# Designing a minibinder against a Hymenobacter DUF4288 protein

The target was a DUF4288 domain-containing protein from Hymenobacter.

Target sequence: MQQPFVRGVTIEAIEGLTCQETAPEPSFWCIQARFAIQIENKTNGMQKYEDRLLVIRAPTEEEAKQKLLPSFEAYAEPYLNSAGLLVRWQFEVFTDSYYLDIQEVDAFLGGQGVEVFSTLNNRRLRTGMNWQPNS

Starting minibinder sequence: GPELSFEKLRLRMNIDENNPLSREAAERMAAVFRRMLPGTDLEVEMVHNPAAAEATAGMSLEELRRFFFRGFMEELRELAR

Here is the predicted structure of the unmutated complex.
């Protein structure tokens, strides 16, 4: 059963669709990746996990992910915690990705901020957070 | 992997015509899509869509841009199947 939904963009017509092997100009991506925090010999109970948001330049989403993978081996280098147990932060899965609307790395040095992630949430309306533009 | 390219692509941007932020976000994202597809004859039409208006009520400019970007990427992902 299909549920109705709406997208912000619909493709209405296509002409000349092809696959190209030529890479596009490099773009910036924000890649979300999940890491399991693994403690030596812990096999049950609760496990912490971490979601990292990583900005990287790459021509495509898939190339961005592939560029990040080697760094995850270094990130998972084991260390001793305060209990003397080995801990590592092991890559689990890519959970999301976003194209960034910027052309050069110097955008991060500007005074306007670069959006790399956002969420939309509901909350109870409170005093001071309402708006009555014509009152 | 391989990238899709088009000689011509026509997009409908499903906006809330009663919200100037919706049109502004759609215009900004259309510019992004043109840069992503530099060899494509890209035609963009802004069309009021009541379901989109309901779904985007109260969104900031940045949230609206994400709404349009995700829609575009999902359409492309369906073509790549």
């Amino acid at each position: 059963m299909q549920q109705p939904f709406v997208r912000g963009v619909t493709i209405e017509a296509i002409e000349g669709l092809t696959c190209q092997e030529t890479a596009p100009e490099p773009s910036f991506w924000c890649i979300q990746a999940r890491f399991a925090i693994q403690i030596e010999n812990k096999t049950n109970g609760m496990q912490k996990y971490e979601d990292r948001l990583l900005v990287i330049r790459a021509p495509t989403e898939e190339e961005a992910k592939q560029k990040l993978l080697p760094s995850f081996e270094a990130y998972a280098e084991p260390y001793l915690n305060s209990a003397g147990l080995l801990v590592r932060w092991q890559f689990e899965v890519f959970t999301d990705s976003y194209y960034l609307d910027i052309q050069e790395v110097d955008a991060f040095l500007g005074g306007q901020g670069v959006e790399v992630f956002s969420t939309l949430n509901n909350r109870r309306l409170r005093t001071g957070m309402n708006w009555q533009p014509n009152s | 992997g391989p990238e899709l390219s088009f000689e011509k692509l026509r997009l409908r941007m499903n906006i809330d015509e009663n919200n100037p932020l919706s049109r502004e976000a759609a215009e900004r994202m259309a510019a992004v899509f043109r840069r992503m597809l530099p060899g494509t004859d890209l035609e963009v039409e802004m069309v009021h869509n009541p379901a989109a208006a309901e779904a985007t009520a109260g969104m900031s400019l940045e949230e609206l841009r994400r709404f349009f970007f995700r829609g575009f990427m999902e359409e492309l992902r369906e073509l790549a199947r």

All structures and outcomes described here were predicted by computation, not measured.

## Design 1: P2I/K8L/A80I

P2I/K8L/A80I was predicted to come out ahead of the starting design. In the binder's first strand, Pro2 had rested on target Cys19, whereas Ile2 only grazed that region. Binder Leu8 kept lysine's packing and backbone hydrogen bonding with target Glu15, and position 80, in the third helix, made no steady contact before or after. Binder Gly1 gained backbone pairing with target Thr22, while binder Met36 left target Tyr99.

Removing proline may have helped the strand pair up to its tip, although no replacement was isolated. This became the working design.

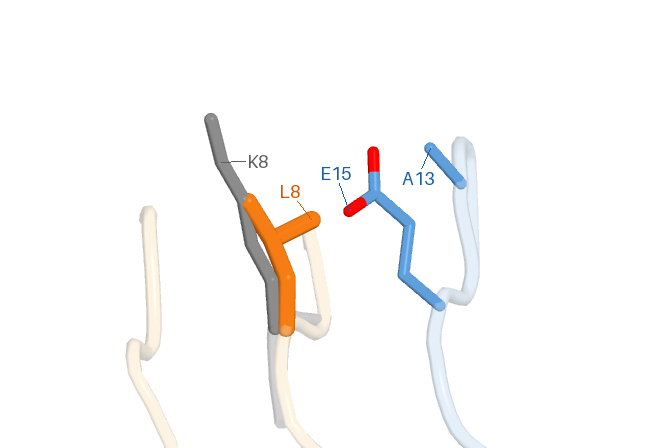
K8L beside target Ala13 and Glu15, with the old side chain in gray, the new one in orange and target residues in blue. The close-ups each come from a single predicted structure, whose polar contacts are dashed; the text goes by what most predictions agree on, which may be fewer bonds.

## Design 2: E3R/E62W

With E3R/E62W, the modelled binder appeared to hold the target about as tightly as the working design did. In the first strand, Arg3 behaved like the glutamate, pairing its backbone with target Gln20 and lying against target Thr22. In the third helix, Glu62 had lacked a steady partner, while Trp62 reached target Cys30, Asp96, Ser97, Tyr98 and Phe117. The added contact brought no evident benefit, and neither replacement was kept.

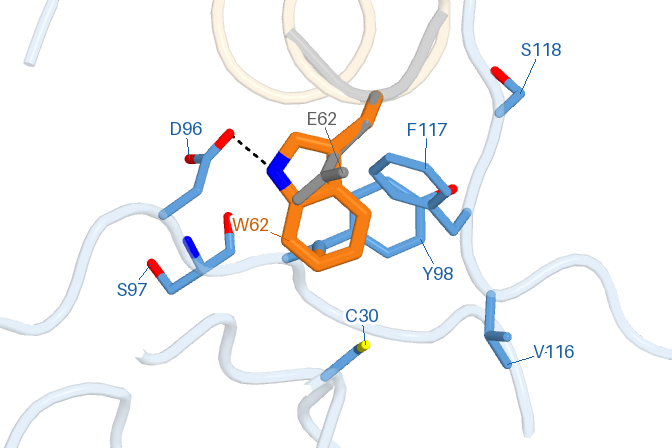
E62W with target Cys30, Asp96, Ser97, Tyr98 and Phe117.

## Design 3: E62W

E62W alone was predicted to make the binder neither tighter nor looser. Where the third-helix glutamate had been unengaged, tryptophan lay against target Asp96, Tyr98, Val116 and Phe117, and binder Phe69 also reached target Trp29. These contacts did not explain why the extra aromatic packing gave no advantage. The working design was unchanged.

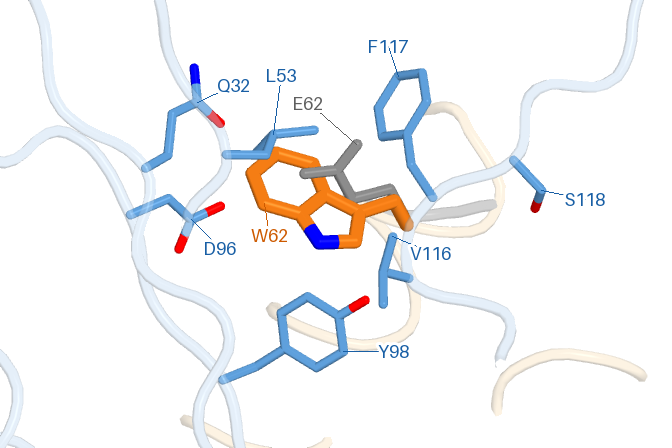
E62W with target Asp96, Tyr98, Val116 and Phe117.

## Design 4: E75I

For E75I, computed affinity decreased relative to the working design. Glu75, in the binder's third helix, had packed against target Arg7, Thr10 and Ile11, forming a salt bridge with the arginine and a hydrogen bond to the isoleucine's backbone. A hydrocarbon side chain can form neither polar interaction, which probably explained why the variant could not be placed reliably on the target. Glu75 was retained.

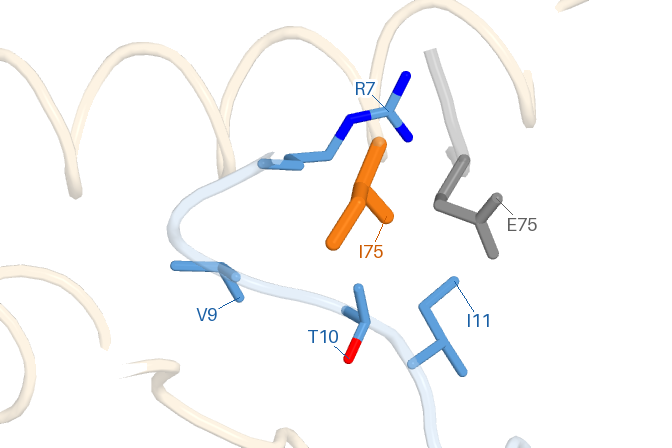
E75I with target Arg7, Val9, Thr10 and Ile11.

## Design 5: L4A/S5M/R10W

When L4A/S5M/R10W was introduced, the predicted effect on binding was impairment. Along the binder's first strand, Leu4 had covered target Leu17 and Cys19, Ser5 had paired its backbone with target Thr18, and Arg10 had both paired and packed with target Glu12 and Ala13. No dependable complex emerged. Shortening Leu4 may have removed useful nonpolar contact, but the bulkier residues could equally have interfered. The set was discarded.

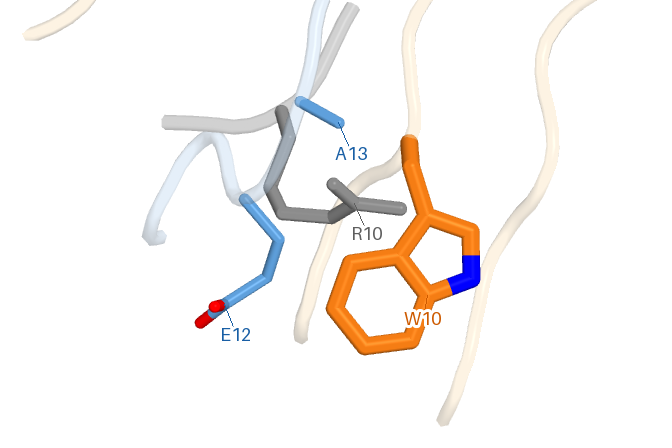
R10W with target Glu12 and Ala13.

## Design 6: R65L

R65L was tried, and modelled binding dropped. Arg65, in the binder's third helix, had leaned on target Tyr98, while the leucine variant's position on the target was uncertain. A shorter, branched side chain may have lacked the reach or flexibility needed here. The working design kept Arg65.

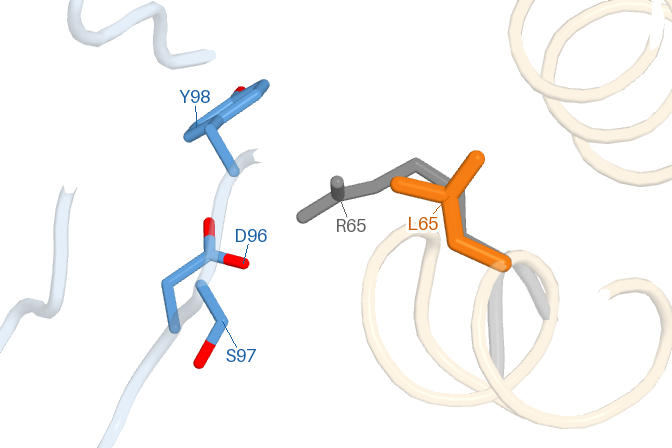
R65L with target Asp96, Ser97 and Tyr98.

## Design 7: L4Q/F6Y/R12L/R66E

L4Q/F6Y/R12L/R66E was predicted to fall far behind the working design. In the binder's first strand, Leu4 and Phe6 had covered target Ile14, Leu17 and Cys19, while Arg12 had paired with target Thr10 and formed a salt bridge with target Glu12. Third-helix Arg66 had only brushed target Asp96 and Ser97.

The variant had no trustworthy binding mode and was dropped. Plausible causes included polar groups on a nonpolar patch, the missing salt bridge and a new negative charge near target Asp96.

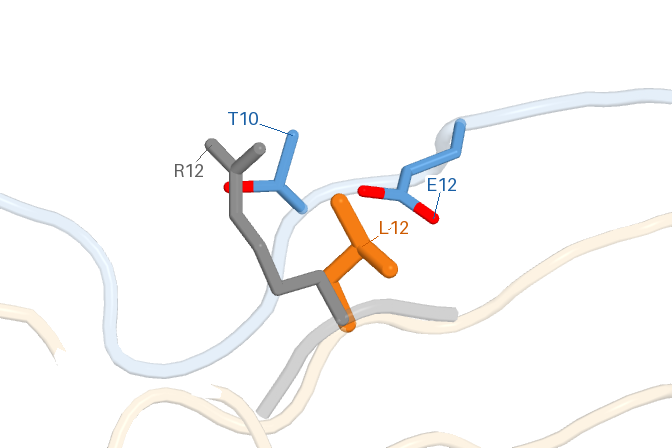
R12L with target Thr10 and Glu12.

## Design 8: I2M

With I2M, the binder appeared in the prediction to bind about as tightly as before. Near the tip of the first strand, Ile2 had skimmed target Cys19, Gln20 and Glu21, and the more flexible methionine settled against the cysteine and glutamate. Closer side-chain contact at this position seemed to matter little, and Ile2 stayed.

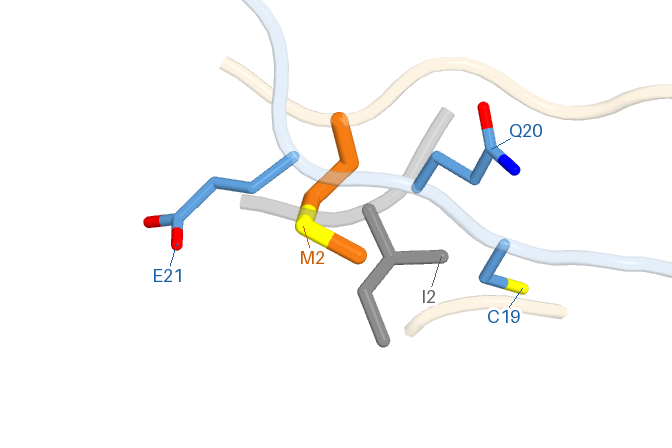
I2M with target Cys19, Gln20 and Glu21.

## Design 9: E3R/R65M/R66F/F67A

E3R/R65M/R66F/F67A was expected to make a tighter binder than the working design. The binder shifted on the target. In its third helix, position 65 moved from target Tyr98 to Phe117, and Phe66 packed against target Leu53 and Tyr98 where arginine had scarcely made contact. Ala67 gave up phenylalanine's contacts with target Arg7 and Gly8. First-strand Arg3 kept the pairing with target Gln20 but lay against target Leu109 instead of Thr22.

Elsewhere, binder Val32 reached target Val116 and binder Arg28 hydrogen-bonded to the backbone of target Ser118, while binder Arg35 lost its salt bridge with target Asp101. Exchanging the arginines for nonpolar residues plausibly suited this hydrophobic face, although the credit could not be divided. All four replacements entered the working design.

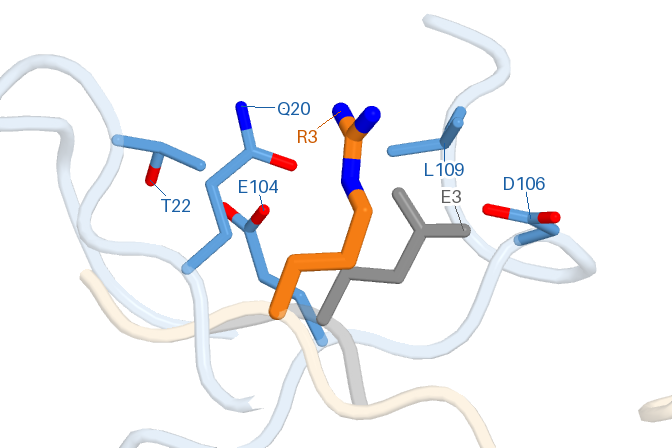
E3R with target Gln20, Thr22, Glu104, Asp106 and Leu109.

## Design 10: L8N/M73F/E78W

For L8N/M73F/E78W, predicted affinity decreased sharply. First-strand Leu8 had paired and packed with target Glu15. In the binder's third helix, Met73 had rested on target Phe108, and Glu78 had lightly touched target Arg7. Asparagine's low strand preference or crowding by the new rings might have been responsible, but the complex was too uncertain to decide. None of the replacements was kept.

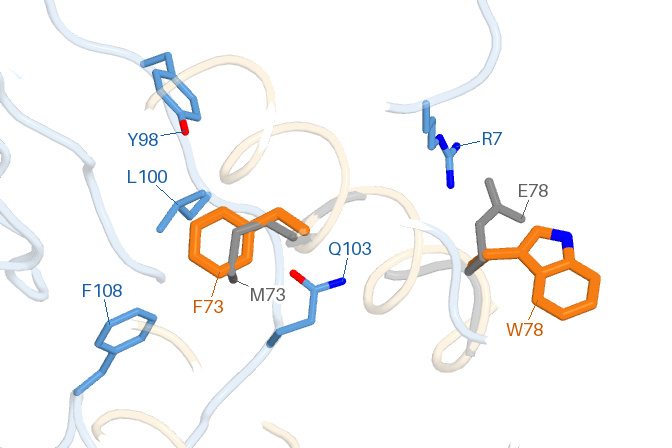
M73F and E78W with target Arg7, Tyr98, Leu100, Gln103 and Phe108.

## Design 11: E75P

When E75P was introduced, the computed verdict was a severe impairment of binding. Proline could supply neither the glutamate's salt bridge with target Arg7 nor its hydrogen bond to the backbone of target Ile11. Lacking an amide hydrogen, it probably also disturbed the binder's third helix. No reliable placement was found, and Glu75 again remained.

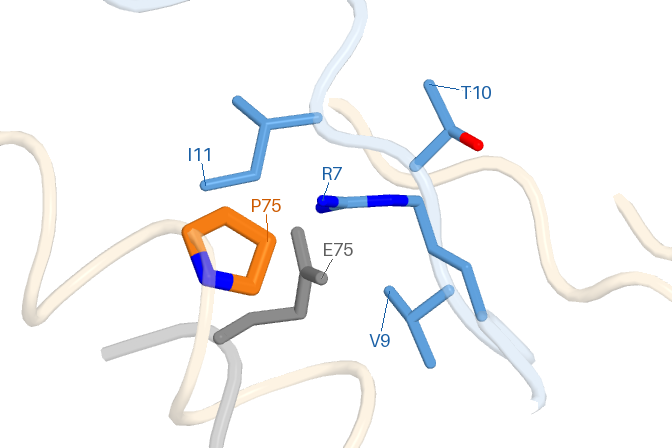
E75P with target Arg7, Val9, Thr10 and Ile11.

## Design 12: V32D/A55L/E74W

V32D/A55L/E74W was tried, and modelled binding fell steeply. Each replacement lay in a different binder helix: Val32 in the first had contacted target Val116, Ala55 in the second had met target Phe5, and Glu74 in the third had grazed target Arg7. Putting a charge against a nonpolar valine was a likely cost, though without a convincing complex the larger side chains could not be cleared. The working design stood.

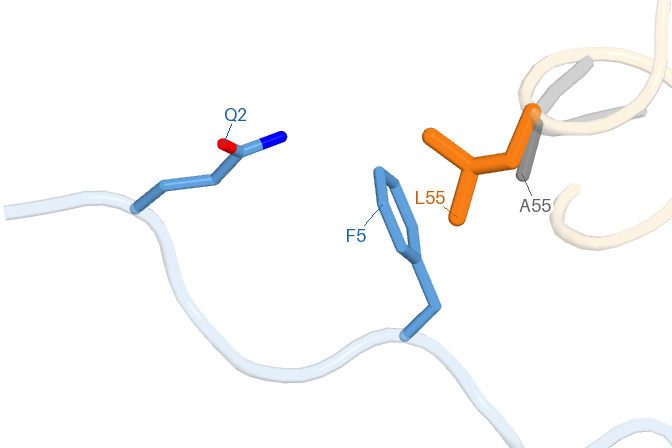
A55L with target Gln2 and Phe5.

## Design 13: E62W

Tested on the current working design, E62W was predicted to come out far ahead. Third-helix Glu62 had hydrogen-bonded to target Gln32 and touched target Thr119, but it had also sat near the like-charged target Asp51. Tryptophan packed against all of these, along with target Arg52, Leu53 and Phe117, probably relieving repulsion while burying a broad surface.

The same replacement had been neutral in design 3. The shift in design 9 had apparently carried position 62 to a site that suited the ring, so its value depended on the surrounding design. Trp62 was adopted.

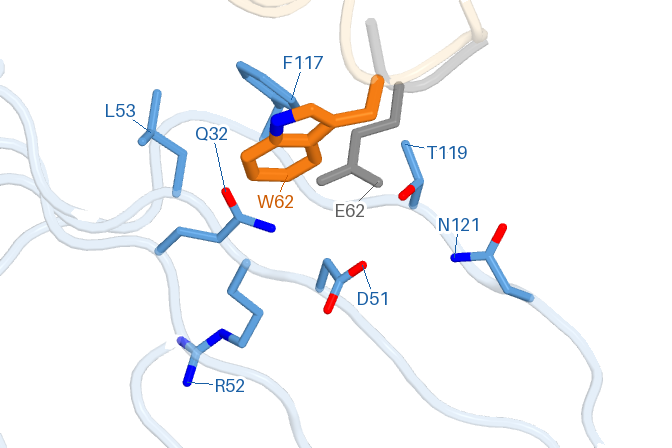
E62W with target Gln32, Asp51, Arg52, Leu53, Phe117 and Thr119.

## Design 14: L11D

With L11D, the modelled binder appeared to bind far less tightly. Leu11, in the first strand, had nestled against target Val9 and Ile11. Aspartate is short, costly to bury and a poor strand former, so it probably spoiled both the packing and the neighboring backbone pairing. The variant found no well-defined position and was set aside.

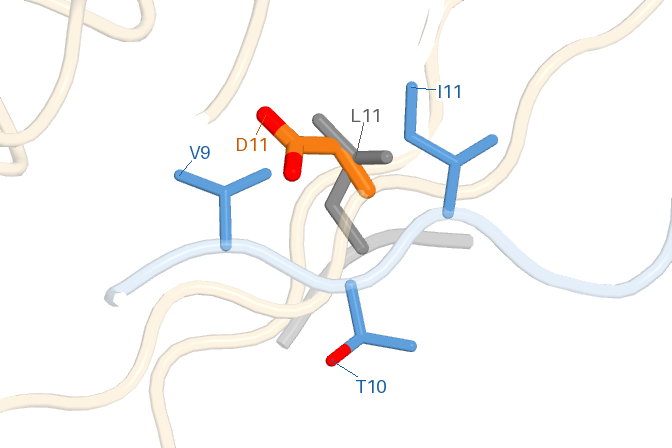
L11D with target Val9, Thr10 and Ile11.

## Design 15: L8P/L79M

L8P/L79M was expected to make a much looser binder. First-strand Leu8 had paired its backbone with target Glu15, and third-helix Leu79 had covered target Ile11 and Ile14. Proline within a paired strand was the stronger suspect, since methionine remains nonpolar, but neither was tested alone and the resulting complex was unreliable. Both leucines stayed.

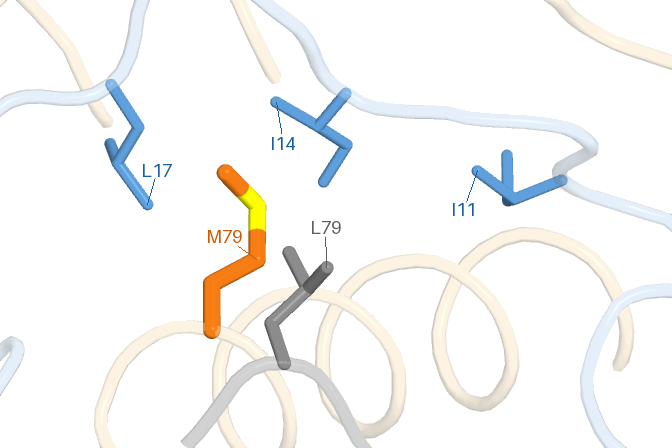
L79M with target Ile11, Ile14 and Leu17.

## Design 16: R3V/W62K/F69R

For R3V/W62K/F69R, computed affinity decreased greatly. First-strand Arg3 had by now formed a salt bridge with target Asp106. In the binder's third helix, Trp62 had covered the patch around target Leu53 and Phe117, and Phe69 had sat among target Cys30, Leu53, Phe108 and Val116. The replacements removed the bridging charge and exchanged both rings for positive side chains, probably a poor match for that largely nonpolar surface. The variant could not be positioned with confidence and was rejected.

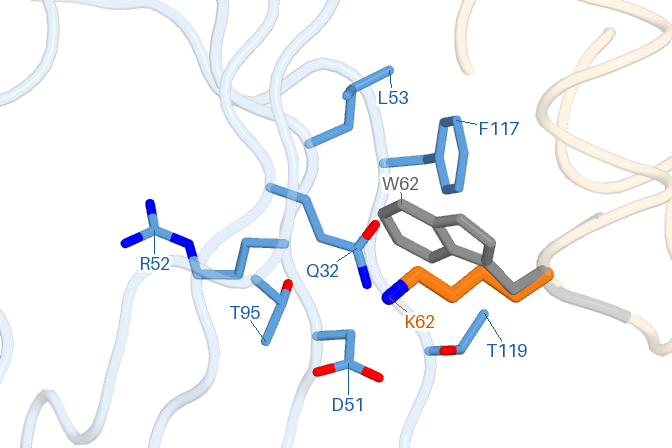
W62K with target Gln32, Asp51, Arg52, Leu53, Phe117 and Thr119.

## Design 17: E17K/R77E

When E17K/R77E was introduced, the predicted effect on binding was improvement. Binder position 17, in a loop, made no steady contact with either side chain, and position 77, in the third helix, touched target Ile102 with both. Binder Phe66 and Ile80 gained contacts with target Cys30 and Glu104, respectively, while binder Met36 and Trp62 lost those with target Ala107 and Thr119. These small exchanges did not clearly explain the gain. Both charge reversals joined the working design.

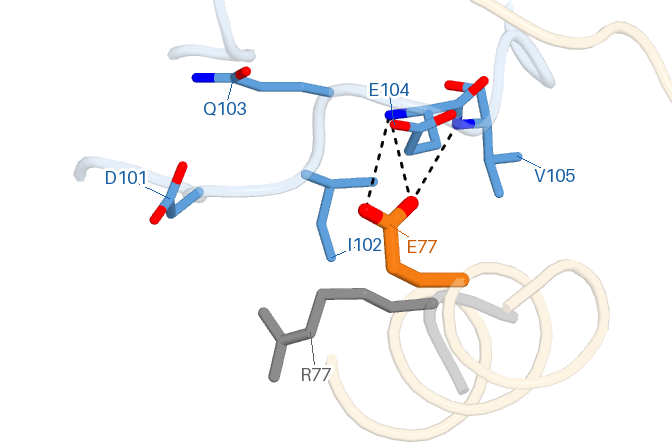
R77E with target Asp101, Ile102, Gln103, Glu104 and Val105.

## Design 18: G1S/S5N/I15F/W62E

G1S/S5N/I15F/W62E was tried, and modelled binding dropped sharply. In the binder's first strand, Ser1 kept backbone pairing with target Thr22 but not Ala23, Asn5 still paired with target Thr18, and position 15 remained unengaged. Third-helix Glu62 kept none of tryptophan's packing. The binder shifted, losing links from its Ile2, Arg3 and Arg12 to target Glu104, Asp106 and Thr10, respectively. Given design 13, removing Trp62 probably caused much of the decline. The set was not carried forward.

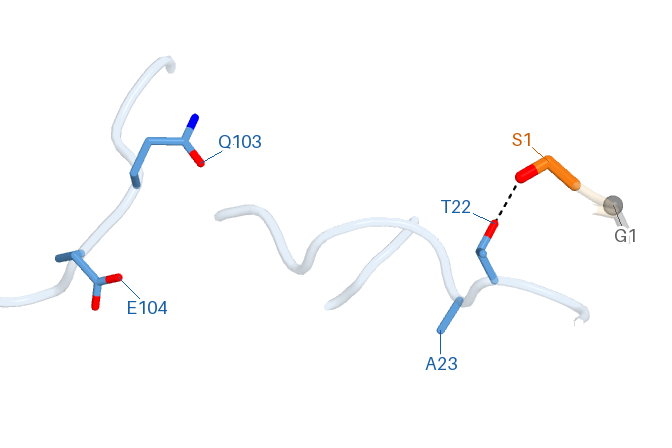
G1S with target Thr22, Ala23, Gln103 and Glu104.

## Design 19: F72L/E74V

F72L/E74V was predicted to come out about level with the working design. In the binder's third helix, Leu72 preserved phenylalanine's contact with target Val9 and added target Phe108. Val74 lost glutamate's salt bridge with target Arg7 and only brushed that residue and target Ile102. Binder Arg12 gained packing against target Thr10, while binder Met13 left target Val9. Either gains offset losses or this salt bridge contributed little. The working design was retained.

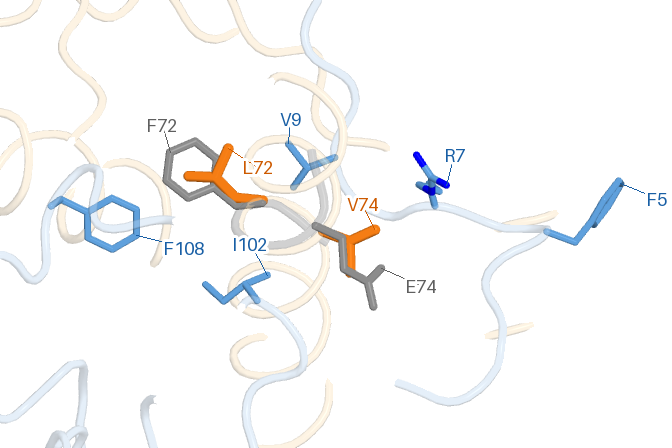
F72L and E74V with target Phe5, Arg7, Val9, Ile102 and Phe108.

## The best design

Design 17 was the best overall, with far better predicted binding than the start. It carried P2I/E3R/K8L/E17K/E62W/R65M/R66F/F67A/R77E/A80I.

Final sequence: GIRLSFELLRLRMNIDKNNPLSREAAERMAAVFRRMLPGTDLEVEMVHNPAAAEATAGMSLWELMFAFFRGFMEELEELIR

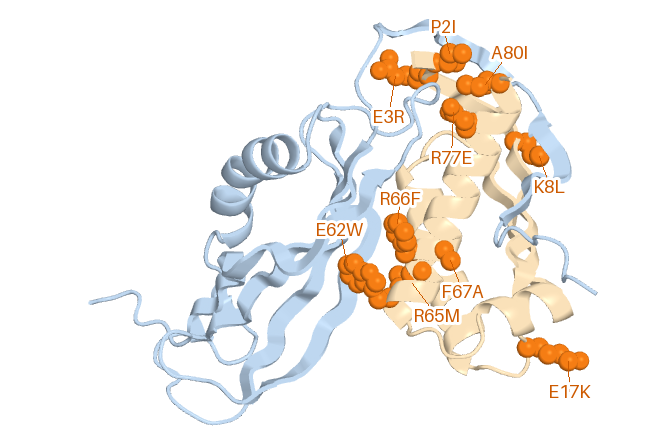
The final complex, with the target in pale blue, the binder in pale orange and side chains that differ from the start as orange spheres.

## What this target wants from a binder

The predictions favored a long binder strand, from Gly1 to Asn14, paired backbone to backbone along target Gly8 to Ala23. Its nonpolar Leu4, Phe6, Leu9 and Leu11 covered target Val9, Ile11, Ile14, Leu17 and Cys19, while its Arg3 and Arg12 met target Asp106 and Glu12.

They also favored large nonpolar side chains on the binder's third helix. The clearest case was Trp62, once it was positioned against target Gln32, Asp51, Arg52, Leu53 and Phe117. Binder Met65, Phe66, Phe69 and Met73 extended this surface across target Tyr98, Phe108 and Val116. Binder position 75 called for glutamate, which engaged target Arg7 and the backbone of target Ile11, whereas binder positions 2, 72 and 74 tolerated some change.

The predictions disfavored a negative charge at binder position 11, leucine at 65 and loss of Glu75. With less certainty, because the replacements came in groups, they also argued against proline within the paired strand and against polar or charged residues at binder positions 4, 6, 32 and 69.